Interviewer: The target is methylated-DNA--protein-cysteine methyltransferase: MINSTYYSSPIGEILLVSKDNNLIGAWFEGQKHFLSTINEELMENEDEILFKAKSWLSRYFSGEKPNINELDLKPEGTDFRCDVWHILCEIPYGETVTYKEIADKIAQKRGIDKMSAQAVGGAVGHNPISIIIPCHRVVGSDGSLTGYAGGLDKKIFLLKHENPEF

The starting binder is a nanobody: QVQLVESGGGLVQPGGSLRLSCAASGITLDNVWVGWYRQAPGKQRELVARSFGERYTNYADSVKGRFTISRDNDKSTVYLQMNSLKPEDTAVYYCNIFHINPETLKAEDSWGQGTQVTVSS

The two are predicted to dock like this:
């Protein structure tokens, strides 16, 4: 059973999706790759994890720094994408990293000389759990924001929200 | 290029009200951070109020409950309604927009020239 509910955020409606009481999706309405990991019919039903995710997001937007570990996340993807998403979850609130830094961490983990920053960018852009898995915290080496599945306007909101000095 | 022009400043007695306007050109206001800052003589520029869209606003503690930021996106104009003005509100007030530069894809601040507000009996 795949459950879903909408969360009304200051920057748009977010569809939250769960399976077996694990959060598997959080998509801004109209974003790129919307529902891309979902192959089954959604039920409009707020289970326990969706209730917790709404609370987590309300605390986030109020200026709190809720811990990702409060939520049971199970994003579906390739081993490579999941490795990237795990690294994203390590980026501290209010900080940023570059695509190159993520690529370097993957290369080190896999014992290879180089990893494609372009391949990392693809994985970052396919993040199925927006905000909670913090892909908005990834920027180009030159400081450019490059892209965000929900649009750069949401990215500048999130970055400035987390760090008023951004 | 973004250009911001403030208006509506002036001299007012304590307890009075003013409404500041900021006309923006070269940008739409739909999904950017807009704000008002102020700078008194010999002091640092400080945030007064900011908003993103119609649903998210922040205020400095010193003005909360007295000042209201608003916008009219169709007219590309940002407003600051200032009520119950005090002498310590005397400052030059600046309009600010924080946005993406479409050529560099970097976040940037754009500033107006400022408008003087003086609260004195």
């Amino acid at each position: 059973m795949i459950n879903s509910t909408y969360y009304s955020s200051p920057i748009g409606e977010i569809l939250l999706v769960s399976k077996d009481n694990n959060l598997i999706g959080a998509w801004f309405e109209g974003q790129k790759h919307f529902l891309s990991t979902i192959n089954e019919e959604l039920m409009e039903n707020e289970d326990e994890i969706l209730f917790k995710a709404k609370s987590w997001l309300s605390r986030y937007f109020s200026g709190e720094k809720p811990n990702i570990n409060e939520l049971d996340l199970k994003p579906e993807g390739t081993d490579f994408r999941c490795d990237v998403w795990h690294i994203l979850c390590e980026i501290p609130y209010g900080e940023t990293v570059t695509y190159k830094e993520i690529a370097d961490k993957i290369a080190q983990k896999r014992g290879i000389d180089k990893m494609s920053a372009q391949a990392v960018g693809g994985a970052v852009g396919h993040n199925p759990i927006s905000i909670i898995i913090p892909c908005h915290r990834v920027v180009g080496s030159d400081g450019s924001l490059t892209g965000y599945a929900g649009g750069l306007d949401k990215k500048i909101f999130l970055l400035k929200h987390e760090n008023p000095e951004f | 290029q973004v250009q911001l022009v403030e208006s509506g400043g002036g001299l007012v007695q304590p307890g009075g009200s003013l409404r500041l306007s900021c006309a923006a050109s070269g940008i739409t206001l739909d999904n950017v951070w807009v704000g008002w800052y102020r700078q008194a003589p010999g002091k640092q520029r400080e945030l007064v109020a900011r908003s993103f869209g119609e649903r998210y606003t922040n205020y400095a503690d010193s003005v909360k409950g007295r000042f209201t930021i608003s916008r009219d996106n169709d007219k590309s104009t940002v407003y600051l309604q200032m009520n119950s003005l005090k002498p310590e509100d005397t400052a030059v007030y600046y309009c600010n927009i924080f946005h993406i530069n479409p050529e560099t894809l970097k976040a940037e601040d754009s500033w107006g020239q400022g408008t003087q507000v003086t609260v004195s009996s």

Where do they meet?

Designer: On the target's helical residues L152 to H161 and loops around P10, D142 to T146, and F166. Numbering is sequential along each chain, not an antibody scheme. Structures and effects on binding are all computed, not measured.

Interviewer: The first step changes the binder's W to F at position 33 and D to N at 109. W33, in CDR1, touches target F157 and K160 and hydrogen-bonds to I156's backbone; D109, in CDR3, has no stable contact. What happens to the complex's strength?

Designer: Nothing notable is predicted, so the starting design stays. F33 loses the hydrogen bond, while N109 bonds to K160 and F166's backbone, perhaps compensating.

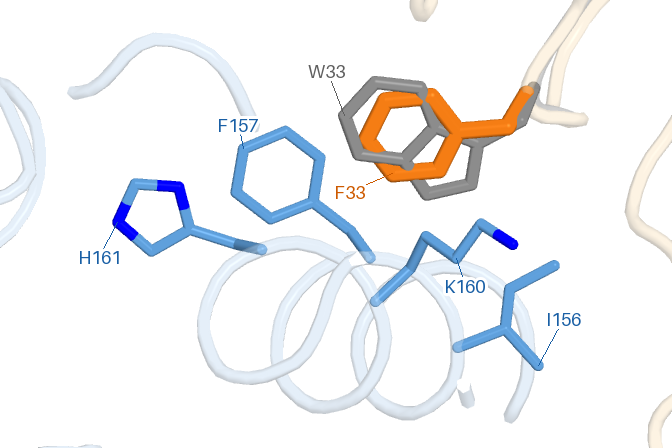
W to F at position 33 near target I156, F157 and K160, with old side chains gray, new orange and target residues blue. Only one of the repeated predictions is pictured each time, with dashes for its possible hydrogen bonds; a bond that most other predictions lack is treated as absent in the text.

Interviewer: In CDR2, R to K at 50 and F to N at 52. R50 grazes target K160; F52 rests against I11 and F157. Does binding get worse or better?

Designer: Far worse, the prediction says, with no reliable binding pose. Polar asparagine probably suits that hydrophobic patch poorly.

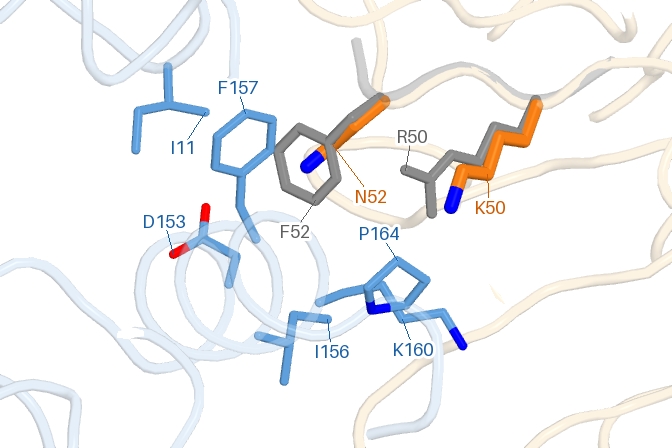
Changes at 50 and 52, overlaid on the earlier pose, near target I11, F157 and K160.

Interviewer: Now F to R at 52, over that same patch, and R to N at 55, which hydrogen-bonds to target S8 and S9's backbone. Do these impair binding?

Designer: Yes, severely in the model, which finds no convincing arrangement. Burying a charge against I11 and F157 could be costly.

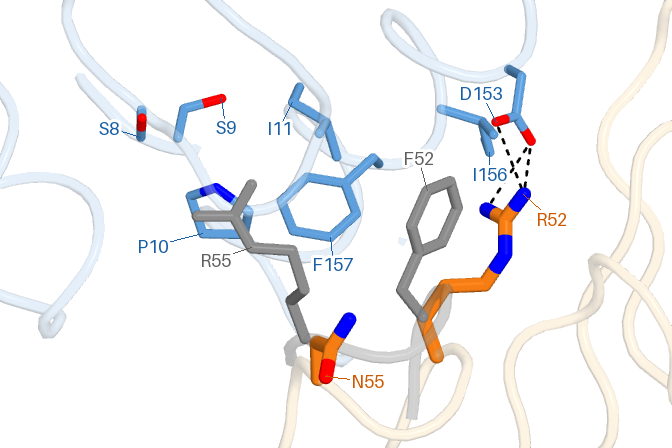
Changes at 52 and 55 near target S8, S9, I11 and F157.

Interviewer: What do F to G at 52 and L to G at 105 do to affinity? L105, in CDR3, pairs backbones with target L145 and touches T146.

Designer: They sharply reduce predicted affinity, leaving the pose uncertain. Glycine presumably strips away packing and loosens both loops.

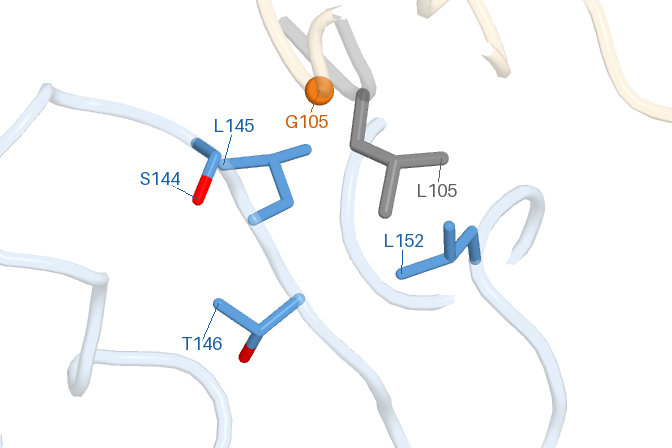
L to G at 105, overlaid on the earlier pose, near target L145 and T146.

Interviewer: Take R to G at 55, the S8 and S9 contact, with K to H at 106. K106 lies along target D142 to S144, bonding to D142's backbone. Better or worse?

Designer: Better, as modelled, making this the best design so far. G55 has no lasting contact, so arginine's bonds look dispensable. H106 keeps the backbone bond and touches G143 and S144. Either change could explain the gain.

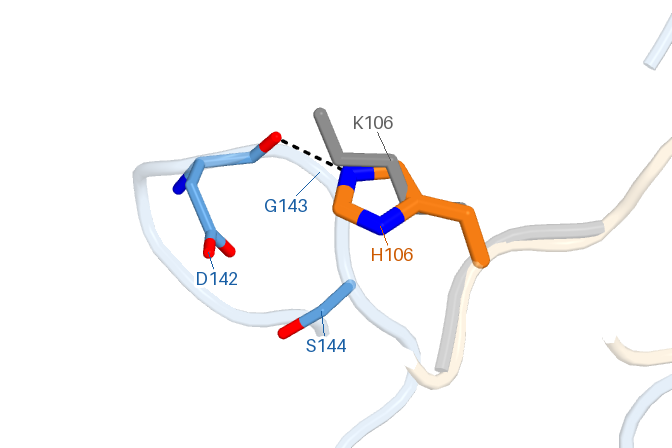
K to H at 106 near target D142, G143 and S144.

Interviewer: From there, W to F at 33 and I to L at 100. W33 now also touches target H161; I100 meets L145, L152 and I156. Is affinity gained or lost?

Designer: Lost, by prediction. F33 gives up H161 and the I156 bond, and L100 gives up L145. Binder R50 and Y56 lose hydrogen bonds too, so the smaller ring may unsettle its neighbours.

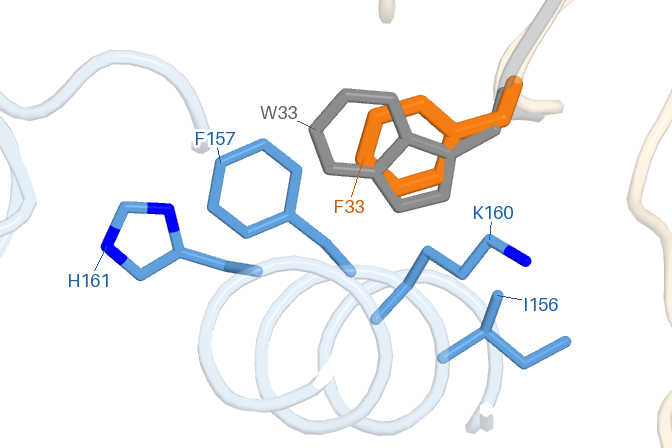
W to F at 33 near target I156, F157, K160 and H161.

Interviewer: How do L to F at 105 and H to S at 106, both lining the target's D142 to T146 loop, affect the complex?

Designer: They are predicted to weaken it greatly. F105 keeps the backbone pairing but leaves T146, and S106 only brushes the loop, losing the D142 bond. Backbone pairing alone seems insufficient.

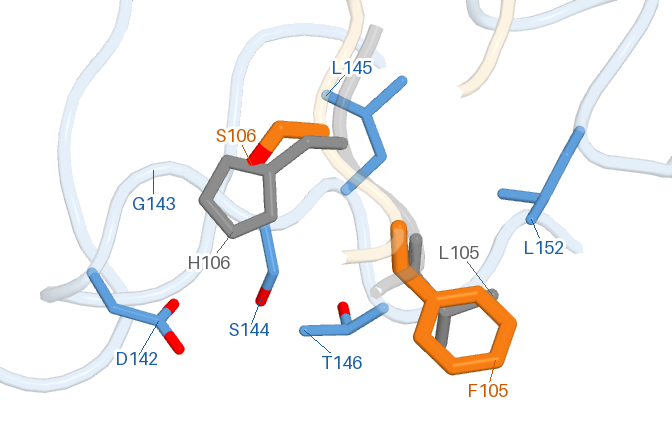
Changes at 105 and 106 along target D142 to T146.

Interviewer: Against that same loop, does binding get worse or better with L to R at 105 and H to T at 106?

Designer: Worse, the model expects. R105 retains the pairing and bonds to T146's backbone, but T106 hardly reaches the loop. A short side chain there probably covers too little.

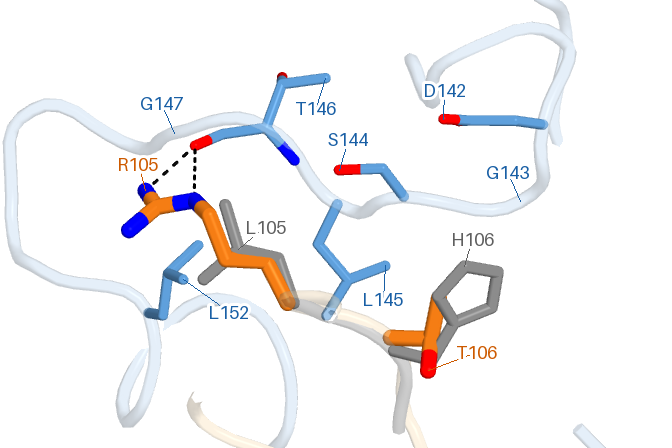
Changes at 105 and 106 along target D142 to G147.

Interviewer: Do F to Y at 52, on target I11 and F157, and H to Y at 106, on D142 to S144, impair binding?

Designer: Yes, heavily, by prediction. Y52 keeps its partners and Y106 adds a bond to D142, but binder N31, W33 and L105 lose contacts. The larger side chains may displace the binder.

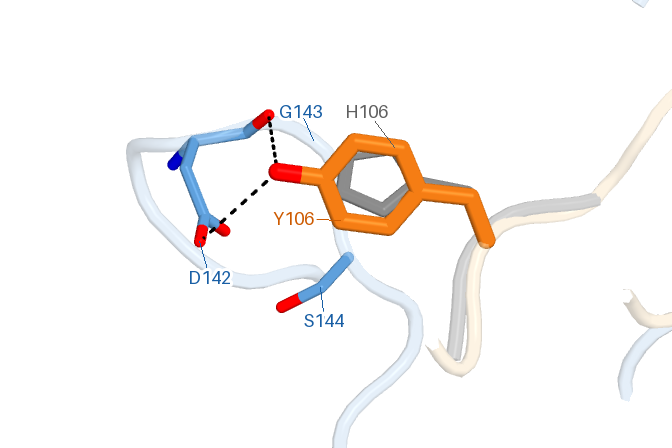
H to Y at 106 near target D142, G143 and S144.

Interviewer: What about affinity with G to S at 55 and F to L at 98? G55 makes no stable contact; F98, in CDR3, meets target I156, K160 and F166.

Designer: Predicted affinity rises, and this becomes the best design so far. S55 still has no firm partner. L98 keeps I156 and K160, while binder A107 gains I156 and F166. Smaller leucine may let CDR3 settle closer, though serine could contribute.

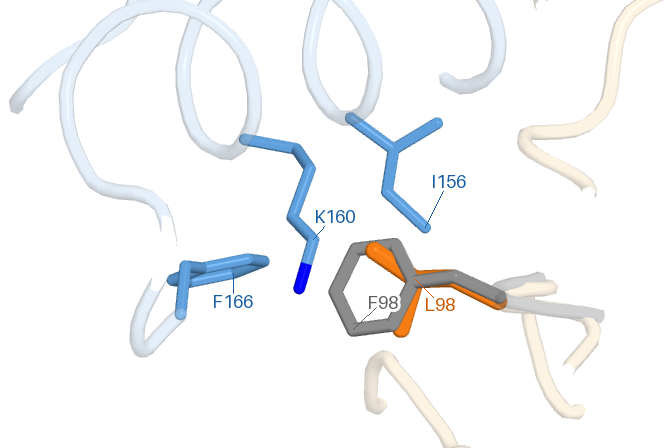
F to L at 98 near target I156, K160 and F166.

Interviewer: Next, F to P at 52, on the I11 patch, and Y to F at 56. Y56 touches target P10 and F157, hydrogen-bonding to H161 and F61's backbone. Better or worse?

Designer: Much worse in the calculation, with no dependable pose. Proline may distort CDR2, and phenylalanine lacks tyrosine's hydrogen-bonding hydroxyl.

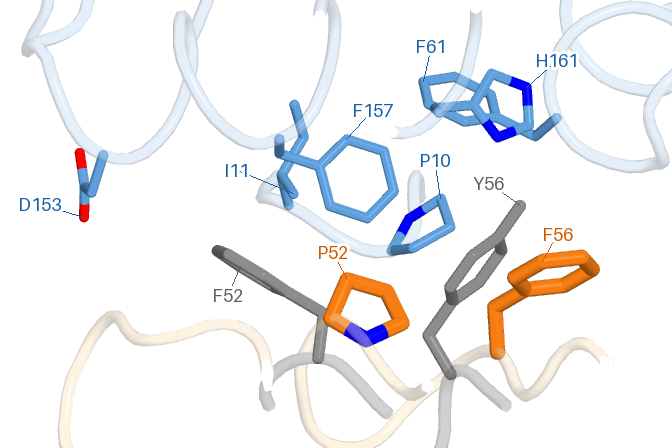
Changes at 52 and 56, overlaid on the earlier pose, near target P10, I11, F157 and H161.

Interviewer: Do Y to H at 56, which bonds to target F61 and H161, and I to L at 100, against L145, L152 and I156, gain or lose affinity?

Designer: They lose a great deal of predicted affinity. H56 keeps P10 and F157 but neither bond, probably being too short. L100 drops L145, and binder W33 loses its I156 bond.

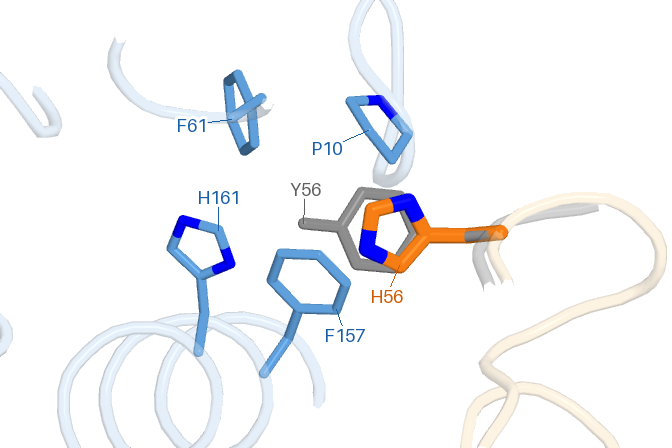
Y to H at 56 near target P10, F61, F157 and H161.

Interviewer: Pair I to L at 100 with L to I at 105 instead. Both adjoin target L145, and L105 also touches T146. What happens to the complex?

Designer: It is predicted to strengthen, giving the new best design so far. L100 leaves L145, but I105 now presses against it, keeping T146 and the backbone pairing. Binder W33 trades its I156 bond for packing. Covering L145 may be what makes L100 acceptable here.

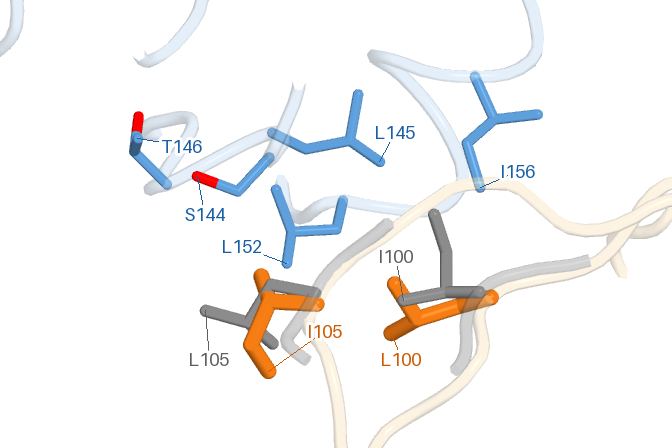
Changes at 100 and 105 near target L145, T146, L152 and I156.

Interviewer: Then N to A at 31 and D to N at 109. N31, in CDR1, touches target D153; D109 skims F166. Worse or better?

Designer: Far worse, as computed. A31 loses D153, although N109 bonds to K160 and F166, and binder Y37, L47 and R50 gain contacts. Losing D153 may matter, but the contacts don't explain so large a drop.

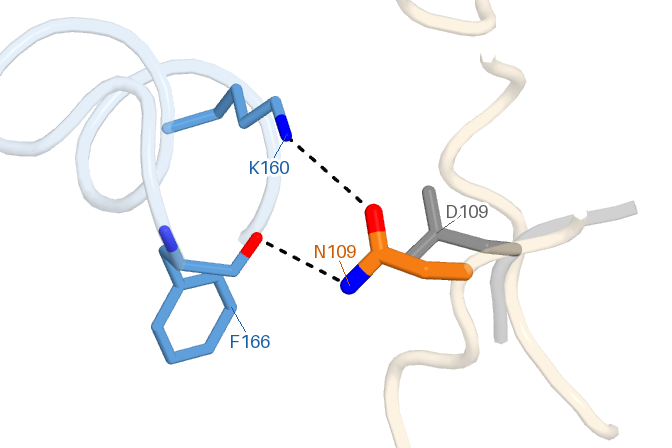
D to N at 109 near target K160 and F166.

Interviewer: Do W to Y at 33 and L to K at 98 impair binding? W33 spans target I156, F157, K160 and H161, bonding to F157's backbone; L98 touches I156, K160 and F166.

Designer: Yes, drastically, by prediction; no trustworthy pose emerges. Lysine would put positive charge among hydrophobic residues beside K160, a plausible cause.

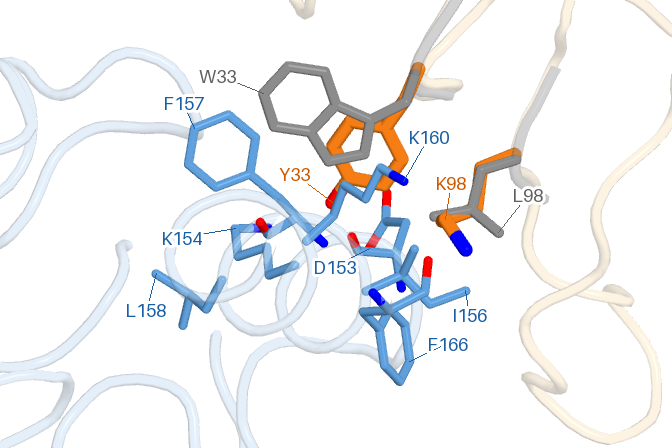
Changes at 33 and 98, overlaid on the earlier pose, near target I156, F157, K160 and F166.

Interviewer: What do Y to H at 56 and L to K at 98 do to affinity? Both old residues touch the target's F157 and K160 helix.

Designer: They greatly reduce it in the model. The binder shifts, with H56 at target T96 and E101, and K98 at E90. That suggests the original site no longer fits.

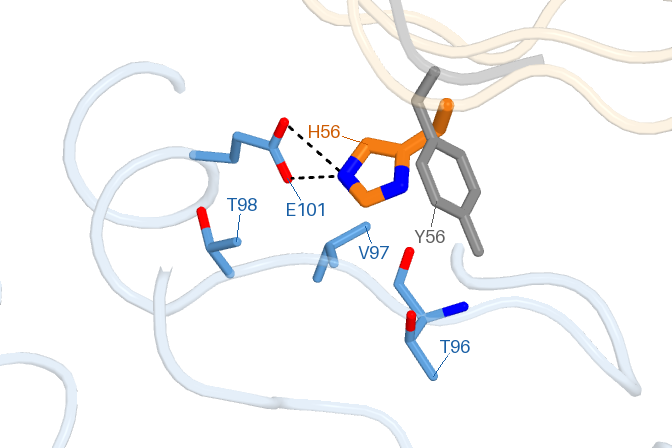
Y to H at 56, with the old binder overlaid on the new pose, near target T96 and E101.

Interviewer: And W to T at 33, on that helix, with H to Y at 106, which now bonds to the backbones of target D142 and S144. Better or worse?

Designer: Far worse is the prediction, without a credible pose. Threonine probably cannot replace tryptophan's broad surface, and tyrosine may share the blame.

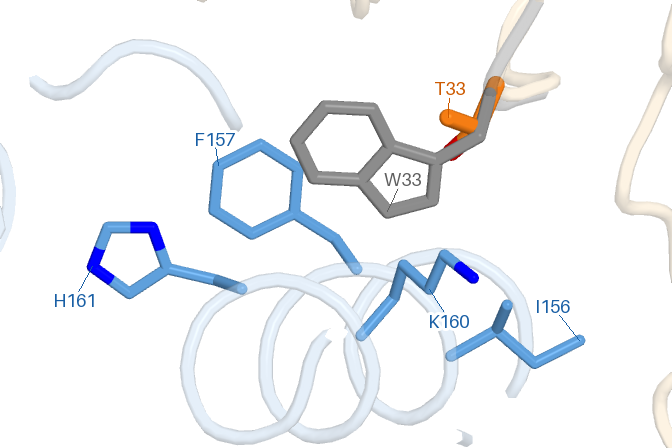
W to T at 33, overlaid on the earlier pose, near target I156, F157, K160 and H161.

Interviewer: Is affinity gained or lost with N to K at 31, beside target D153, and Y to V at 56, the F61 and H161 partner?

Designer: Lost, the model says. K31 still touches D153, and V56 keeps P10 and F157, but tyrosine's bonds disappear, a likely cost. Binder W33 also leaves I156, and R50 approaches the similarly charged K160.

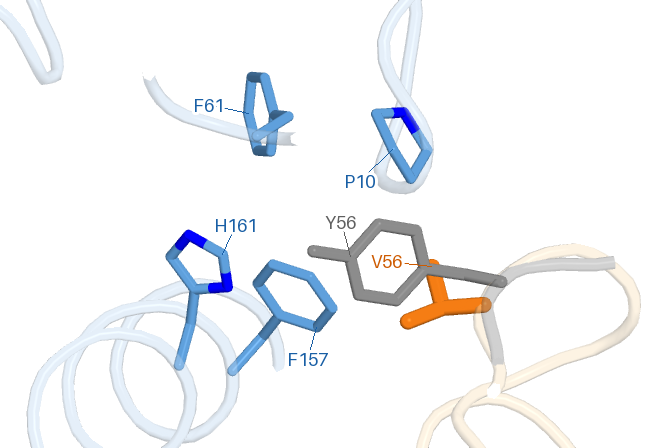
Y to V at 56 near target P10, F61, F157 and H161.

Interviewer: Which design is best overall?

Designer: The one carrying S55, L98, L100, I105 and H106, predicted to bind far better than the start, with a confidently modelled interface: QVQLVESGGGLVQPGGSLRLSCAASGITLDNVWVGWYRQAPGKQRELVARSFGESYTNYADSVKGRFTISRDNDKSTVYLQMNSLKPEDTAVYYCNILHLNPETIHAEDSWGQGTQVTVSS

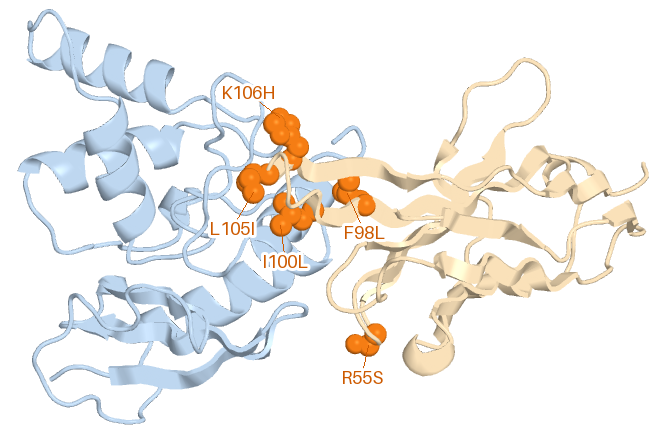
The final complex, target pale blue and binder pale orange, with changed side chains as orange spheres.

Interviewer: What does this target want from a binder?

Designer: The predictions favor aromatic residues around target F157: broad W33, F52 reaching I11, and Y56 with its hydroxyl for F61 and H161. They favor compact hydrophobic L98, L100 and A107 around I156, I105 pairing with and covering L145, H106 along D142 to S144, and keeping N31 by D153. Position 55 can be small.

They disfavor replacing F52 or Y56, charge at 98, and short side chains or tyrosine at 106. Since changes came in pairs, these individual preferences remain inferences, and extra hydrogen bonds alone do not ensure better predicted binding.